Engineer: The target is a pentacotripeptide-repeat region of a PRORP domain-containing protein from Brassicaceae: MHWSYSRICKRVKWNSIFTYNIIIEGLCKAGKVEDAWKIFCSLDLKGVKPDVITYTTMISGLCKKGLKEEAIALFRKMKEDGPLPDSGTYNTLIRRYLRDGDRAVSAELINEMKSFGFAADASTFGLVTHMLSDGRLNKSFLDMLS

The starting binder is an antibody Fv: VH: QVQLQESGPGLVKPSETLSLTCTVSGFSDFFAQYHWVRQAPGKGLEWLGVIVAYDLTYYNTPFTSRLTISVDTSKNQFSLKLSSVTAADTAVYYCARESLPEGVHWGQGTLVTVSS VL: EIVLTQSPDFQSVTPKEKVTITCRASQSVGRRLHWYQQKPDQSPKLLIKHATTLVSGIPSRFSGSGSGTDFTLTINSLEAEDAATYYCQQDYGGIDTFGQGTKLEIK

Predicted structure:
């Protein structure tokens, strides 16, 4: 019994977070964020724990759809539920809030990101540089990223 | 502000189907989770089930054969049907909405009595 | 099914005292343990989420601790308005459960 049960559980685990991450990413890239969300929510019910990739992919999909309140709330849940946010998680949120013109929240996220030793990625630097050139940001924002 | 209100018959005969509706003020949200919970007089809280994404349902084990939860997005409502009721199903029934940005909101509850 | 067992079932307490209520899960729920307050004839009210996180608008005299199987709700300097029944609740996996409740009365 224990041998047989243990081996079945291990084989079912190819039905794992790796597979779900691919599906969620594909749905988000196709613009189907609601379908991705449904799969994300079902993971707890299927006994599959979301990891950093799962959360960051879902957060990115929410951000791309302009659902920033949901994205930041999911980010808080990520910090509470155990997987630590990574550089990609922070940069995704920072870019969303910058595009929406919320410089106060963007600055808070940048400072938090730096406190963990992460840095702005090329996409975030590119966005800030573009926003400096069109006047939406001042030079202090670029200095903050350094 | 999100508000929830349960509605339905307060008295149901044994062997019949208990049917309740929860009206959510404003917008029914695809990203929220909608729960039913009940409380028999003088007893603790008992979770019945949840519906997610308008059609993904999960029911507490004792209720899997009798319980149906559904959503009507055109009316901003979700519903409970519990078949084959007995006196043991007499309880205050609560609906609740769980959302990422707003947390958890509960209805006021409605007493349903199962009696002949 | 994950069973939540609270202790005590009932406690009569003098105002300004510290109150501790425990919740033991039959298997690990990680930090997926939440605390509710229910006053007579009212719906439940969430106090603490994810074992330790105080919900916005809840007085700071409430705090939560623990992870895995053993959890504690603490009320520092009890107020008269805290007379209520308290429930722990878990949402680990697909089926939520509540503890049996702890009724708190003020002497």
């Amino acid at each position: 019994m224990h041998w047989s049960y243990s081996r079945i559980c291990k084989r079912v685990k190819w039905n794992s977070i790796f597979t779900y991450n691919i599906i969620i990413e594909g749905l988000c890239k196709a613009g189907k964020v609601e379908d991705a969300w449904k799969i994300f929510c079902s993971l707890d019910l299927k006994g599959v724990k979301p990891d950093v990739i799962t959360y960051t992919t879902m957060i990115s999909g929410l951000c791309k759809k302009g659902l920033k309140e949901e994205a930041i709330a999911l980010f808080r849940k990520m910090k509470e539920d155990g997987p630590l946010p990574d550089s990609g998680t922070y940069n995704t949120l920072i870019r969303r809030y910058l595009r929406d013109g919320d410089r106060a929240v963007s600055a808070e996220l940048i400072n938090e990101m730096k406190s963990f030793g992460f840095a702005a990625d090329a996409s975030t630097f590119g966005l800030v540089t573009h926003m400096l050139s069109d006047g939406r940001l001042n030079k202090s924002f670029l200095d903050m990223l350094s | 502000q999100v508000q929830l209100q349960e509605s339905g018959p307060g008295l149901v005969k044994p062997s019949e189907t208990l049917s309740l509706t929860c009206t959510v003020s404003g917008f029914s949200d695809f990203f929220a989770q909608y729960h039913w919970v009940r409380q028999a007089p003088g007893k603790g809280l008992e979770w019945l089930g949840v519906i997610v994404a308008y059609d993904l349902t999960y029911y507490n084990t004792p209720f899997t054969s009798r319980l149906t939860i559904s959503v009507d997005t055109s009316k901003n409502q979700f519903s409970l049907k519990l078949s084959s009721v007995t006196a043991a199903d007499t309880a205050v029934y609560y609906c609740a909405r769980e959302s990422l940005p707003e947390g958890v909101h509960w209805g006021q509850g409605t007493l349903v009595t199962v009696s002949s | 099914e994950i069973v939540l067992t609270q202790s005590p079932d009932f406690q009569s307490v003098t105002p300004k005292e510290k109150v501790t209520i425990t919740c033991r899960a039959s298997q690990s729920v990680g930090r997926r343990l939440h605390w509710y307050q229910q006053k007579p004839d009212q719906s439940p009210k969430l106090l603490i989420k994810h074992a330790t996180t105080l919900v916005s608008g809840i007085p700071s005299r409430f705090s939560g601790s623990g992870s895995g199987t053993d959890f504690t709700l603490t009320i520092n300097s009890l107020e008269a308005e805290d007379a209520a029944t308290y429930y722990c609740q878990q949402d680990y996996g697909g089926i939520d459960t509540f503890g049996q409740g702890t009724k708190l009365e003020i002497k």

What does the site look like?

Analyst: It is mostly helical. Target Trp37, Cys41, Leu45, Leu62, Leu67 and Leu74 offer nonpolar surface, among charged residues such as Lys38, Asp44, Glu70 and Glu80. Binder residues carry HC for the heavy chain or LC for the light chain, numbered sequentially along each. Every structure and outcome here is computed, and none comes from a measurement.

Engineer: HC Phe31, in CDR-H1, lies against target Glu34, Trp37, Leu62 and Leu67, with a backbone hydrogen bond to Trp37. HC F31W: good idea or bad idea for binding?

Analyst: Bad idea; predicted binding drops, and the starting design remains the current lead. The candidate has no reliably placed complex, so its contacts are uncertain. Tryptophan keeps the aromatic character, but its larger double ring may be hard to accommodate here.

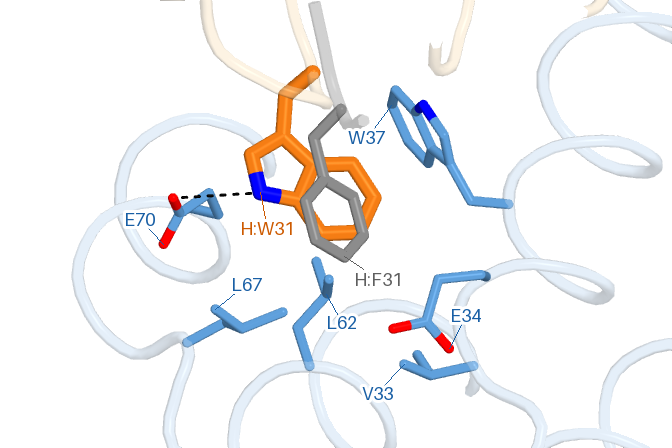
HC F31W is shown near target Glu34, Trp37, Leu62 and Leu67, with the old side chain gray, the new one orange and target residues blue. Here and below, any dashes link polar atoms that lie close in one sampled model; the discussion ignores those that don't recur across predictions.

Engineer: HC Gln33, in the same loop, only grazes target Cys41. Rank HC Q33W against the current lead: which binds more strongly?

Analyst: The candidate is predicted to be stronger and becomes the current lead. HC Trp33 rests against target Trp37 and Cys41, and HC Leu100 gains contact with target Lys77. The broad indole ring probably covers nonpolar surface that the polar glutamine leaves unused.

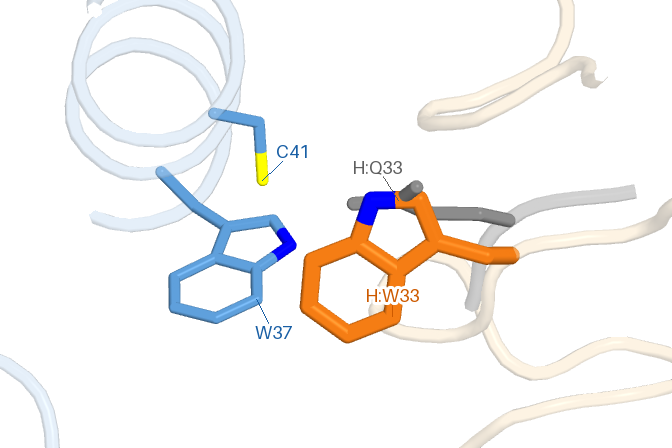
HC Q33W is shown beside target Trp37 and Cys41.

Engineer: HC Phe31 now touches target Trp37, Leu62 and Leu67. Suppose HC F31D goes in. What happens to binding?

Analyst: It is predicted to weaken sharply, so phenylalanine stays. No dependable binding arrangement emerges. Aspartate removes the ring and would put a negative charge against hydrophobic side chains, where shedding its water is likely to be costly.

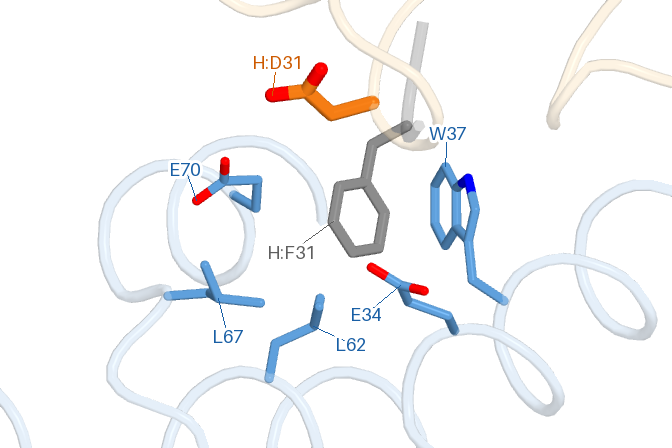
HC F31D is overlaid on the current lead's pose, near target Trp37, Leu62, Leu67 and Glu70.

Engineer: HC Leu56, in CDR-H2, sits against target Lys38 and Ser42. Does the HC L56V candidate hold onto the target as well as before?

Analyst: No, it is predicted to hold on less well, and leucine stays. HC Val56 keeps target Lys38 but loses Ser42. Elsewhere, target Glu70 trades contact with HC Pro101 for HC Phe31, and LC Asp91 comes near the similarly charged target Asp81. Valine is shorter and branches closer to the backbone, so lost reach is a plausible cause.

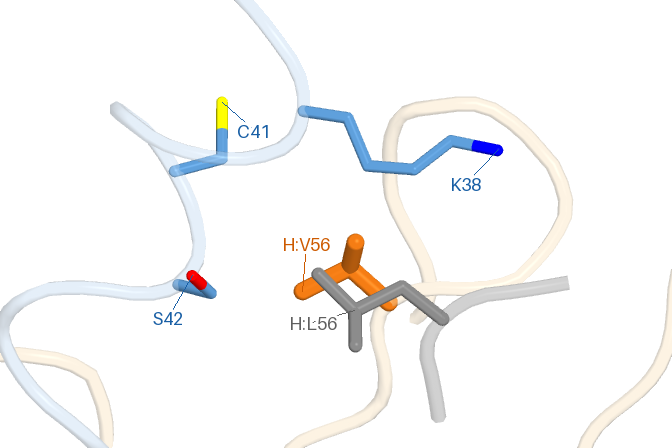
HC L56V is shown with target Lys38, Cys41 and Ser42.

Engineer: HC Leu100, in CDR-H3, nestles against target Ala73, Leu74 and Lys77. If we introduce HC L100F, should we expect improvement?

Analyst: No, expect a large decline; the current lead stands. HC Phe100 meets target Arg76, Lys77 and Glu80, leaving Ala73 and Leu74. Other contacts shift too: HC Trp33 loses target Trp37 and picks up Leu45, while HC Pro101 loses target Glu70. The ring probably cannot fit where leucine does and disturbs the wider interface.

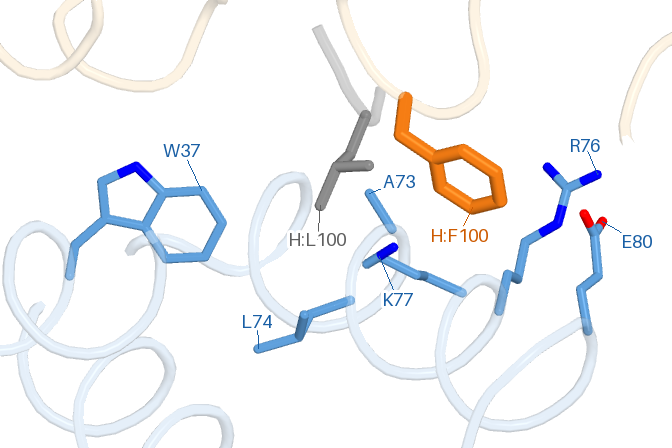
HC L100F is shown among target Ala73, Leu74, Arg76, Lys77 and Glu80.

Engineer: Next door, HC Pro101 touches target Glu70 and Ala73. Is HC P101T a good idea or a bad one?

Analyst: A good idea; predicted affinity rises, and the swap joins HC Q33W in the current lead. HC Thr101 lies against target Glu69 and Glu70. HC Phe31 and HC Leu100 also gain target Glu70, although HC Leu100 loses target Lys77 and LC Arg32 stops packing against target Asp81. Removing proline may let the loop settle differently, and a small polar side chain plausibly suits this acidic edge.

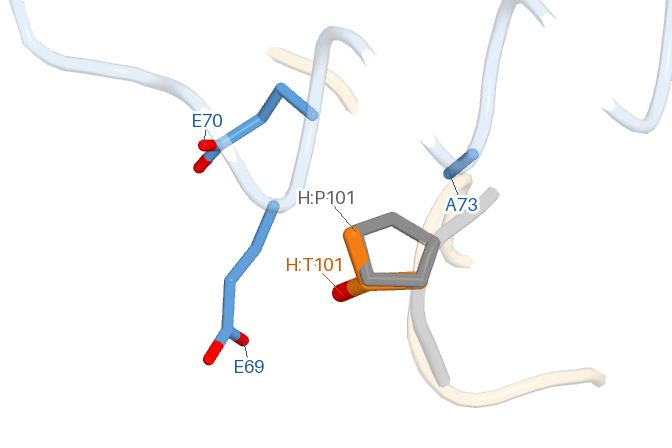
HC P101T is shown beside target Glu69, Glu70 and Ala73.

Engineer: HC Phe31 now contacts target Trp37, Leu62, Leu67 and Glu70. Suppose we make HC F31V. What happens?

Analyst: Binding is expected to weaken greatly, so the swap is left out. The candidate cannot be placed on the target with confidence. Being hydrophobic seems insufficient here: valine probably lacks the reach and flat face of the ring.

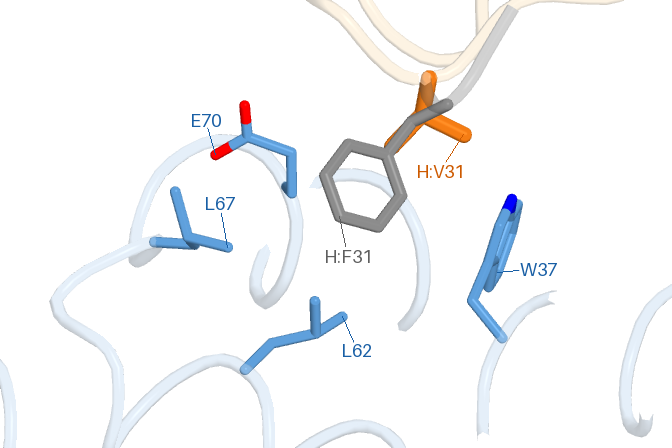
HC F31V is overlaid on the current lead's pose, with target Trp37, Leu62, Leu67 and Glu70.

Engineer: LC Tyr92, in CDR-L3, just brushes target Lys49. Does LC Y92F hold on as well as before?

Analyst: Yes, about as well in the prediction, and the current lead keeps tyrosine. LC Phe92 makes no lasting target contact. The swap removes only a hydroxyl, which apparently contributes little in this setting.

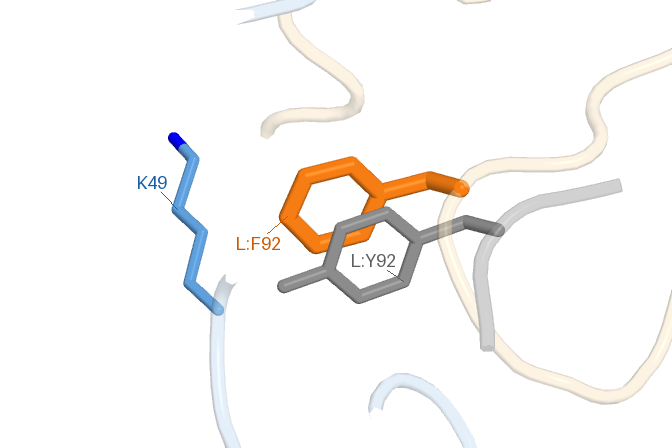
LC Y92F is shown near target Lys49.

Engineer: Back to HC Phe31, against target Trp37, Leu62, Leu67 and Glu70. If we introduce HC F31Y, should the binder improve?

Analyst: No, expect no meaningful change; phenylalanine stays. HC Tyr31 touches the same target residues. Alongside the tryptophan, aspartate and valine candidates, this suggests that the patch suits a single six-membered aromatic ring, with an added hydroxyl tolerated.

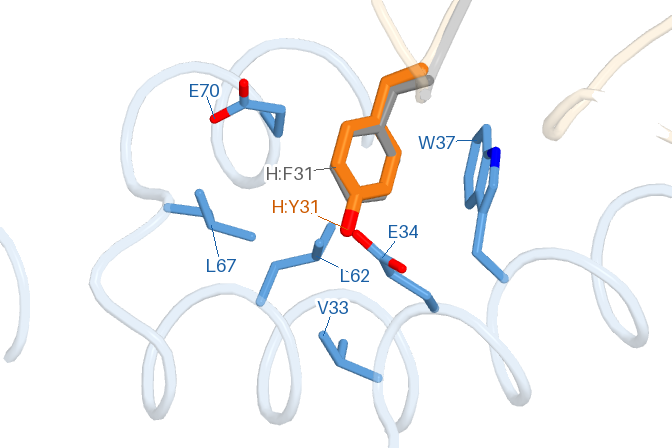
HC F31Y is shown among target Trp37, Leu62, Leu67 and Glu70.

Engineer: LC Arg32, in CDR-L1, forms a salt bridge with target Asp44 but also sits near the positive target Lys77. Rank LC R32Y against the current lead: which is stronger?

Analyst: The current lead, by a wide predicted margin, so arginine stays. The candidate's placement is too uncertain to describe contacts. Neutral tyrosine cannot form the salt bridge, and that loss likely outweighs any relief from repulsion.

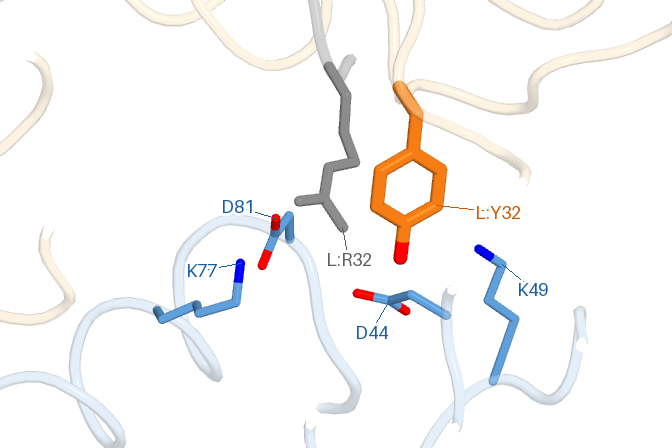
LC R32Y is shown with target Asp44, Lys49, Lys77 and Asp81.

Engineer: HC Tyr58, in CDR-H2, hydrogen-bonds to the backbone of target Cys41 and leans on target Leu45. HC Y58K: good idea or bad?

Analyst: Good idea; computed affinity rises, and the current lead now carries HC Q33W/Y58K/P101T. HC Lys58 still lies against target Leu45 and hydrogen-bonds to that residue's backbone instead. Its flexible carbon chain can supply nonpolar contact while its amine reaches a carbonyl, perhaps with better geometry than the rigid tyrosine allows.

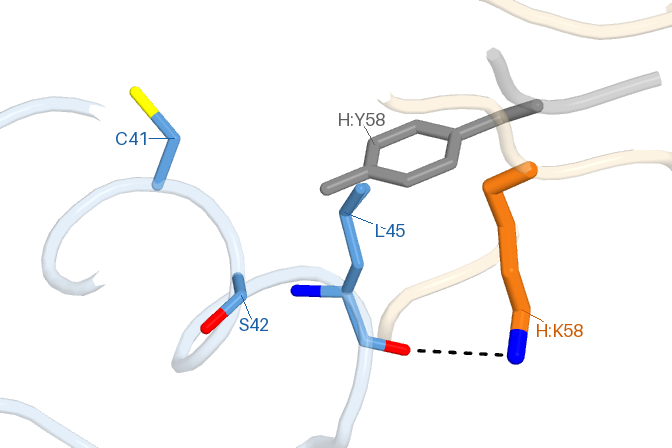
HC Y58K is shown beside target Cys41, Ser42 and Leu45.

Engineer: HC Ala53, also in CDR-H2, rests on target Lys38. Which binds more strongly, HC A53G or the current lead?

Analyst: Neither; they look equivalent in the prediction, and alanine stays. HC Gly53 only skims target Lys38, and LC His50 loses a hydrogen bond to target Asp81. The methyl group seems dispensable, though the contacts do not explain why these losses cost so little.

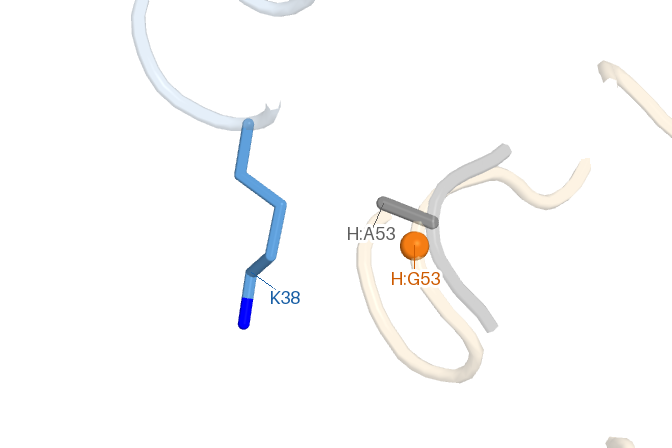
HC A53G is shown next to target Lys38.

Engineer: LC Asp91, in CDR-L3, has no persistent contact with the target. Suppose LC D91T is introduced. What happens to binding?

Analyst: Little change is predicted, so the swap is not carried forward. LC Thr91 does not engage the target either, which is probably why removing the charge matters so little.

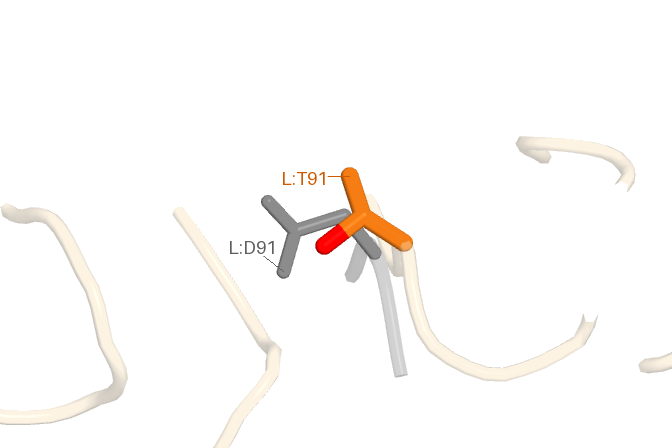
LC D91T is shown with no target residue close enough to draw.

Engineer: HC Ser28, in CDR-H1, also lacks a stable target contact. Does HC S28I hold on as well as the current lead?

Analyst: Yes, it is predicted to hold about as well, and serine stays. HC Ile28 finds no consistent partner. HC Leu100 loses target Glu70 and Ala73, and HC Thr101 loses target Glu70, without an evident cost. Added hydrophobic bulk presumably offers little when it has nothing to rest against.

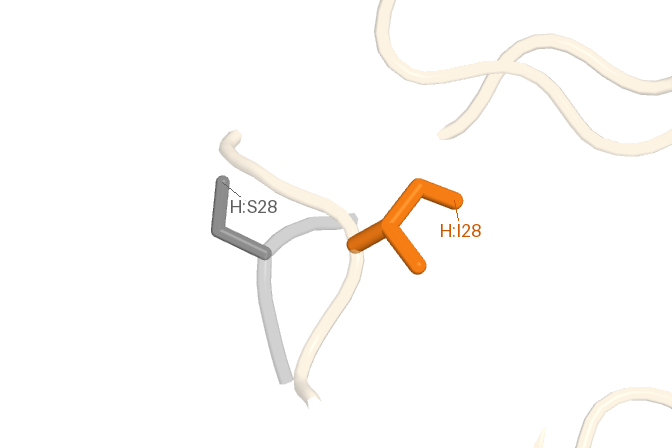
HC S28I is shown with no target residue within drawing range.

Engineer: Which design comes out best overall?

Analyst: The one carrying HC Q33W/Y58K/P101T, with the light chain unchanged. It is predicted to bind far better than the start, and its interface is modelled with confidence. Its sequence is: VH: QVQLQESGPGLVKPSETLSLTCTVSGFSDFFAWYHWVRQAPGKGLEWLGVIVAYDLTKYNTPFTSRLTISVDTSKNQFSLKLSSVTAADTAVYYCARESLTEGVHWGQGTLVTVSS VL: EIVLTQSPDFQSVTPKEKVTITCRASQSVGRRLHWYQQKPDQSPKLLIKHATTLVSGIPSRFSGSGSGTDFTLTINSLEAEDAATYYCQQDYGGIDTFGQGTKLEIK

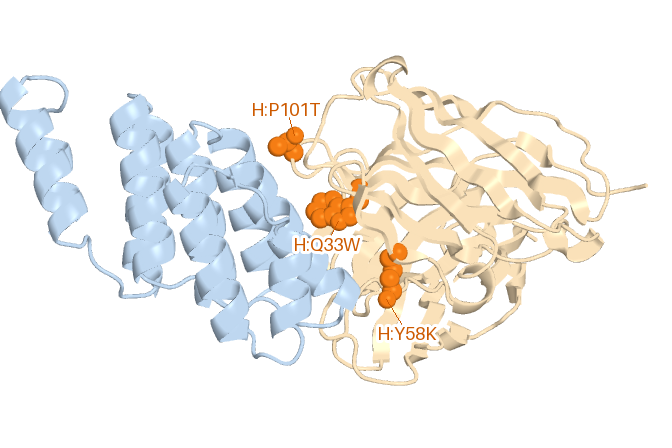
The whole final complex is shown with the target pale blue, the binder pale orange and the side chains that differ from the start as orange spheres.

Engineer: So what does this target want from a binder?

Analyst: The predictions favor closely fitted nonpolar side chains around target Trp37: phenylalanine or tyrosine at HC 31, tryptophan at HC 33, and leucine at HC 100, which also reaches target Ala73 and Leu74. Along the stretch from target Cys41 to Leu45, they favor leucine at HC 56 and lysine at HC 58. Beside target Glu69 and Glu70, threonine is preferred to proline at HC 101.

They also favor keeping LC Arg32, which pairs with target Asp44 and Asp81 in the final model. Salt bridges from HC Asp55 to target Lys38 and from LC Lys49 to target Glu80 appear as well, though no candidate tests them. The swaps at HC 28, HC 53, LC 91 and LC 92 make little predicted difference.

The predictions argue most strongly against removing the ring at HC 31, putting phenylalanine at HC 100, or trading the charge at LC 32 for tyrosine. They also disfavor enlarging HC 31 to tryptophan or shortening HC 56 to valine. Extra bulk appears to help where nearby target surface lies unused, and to hurt where the fit is already close.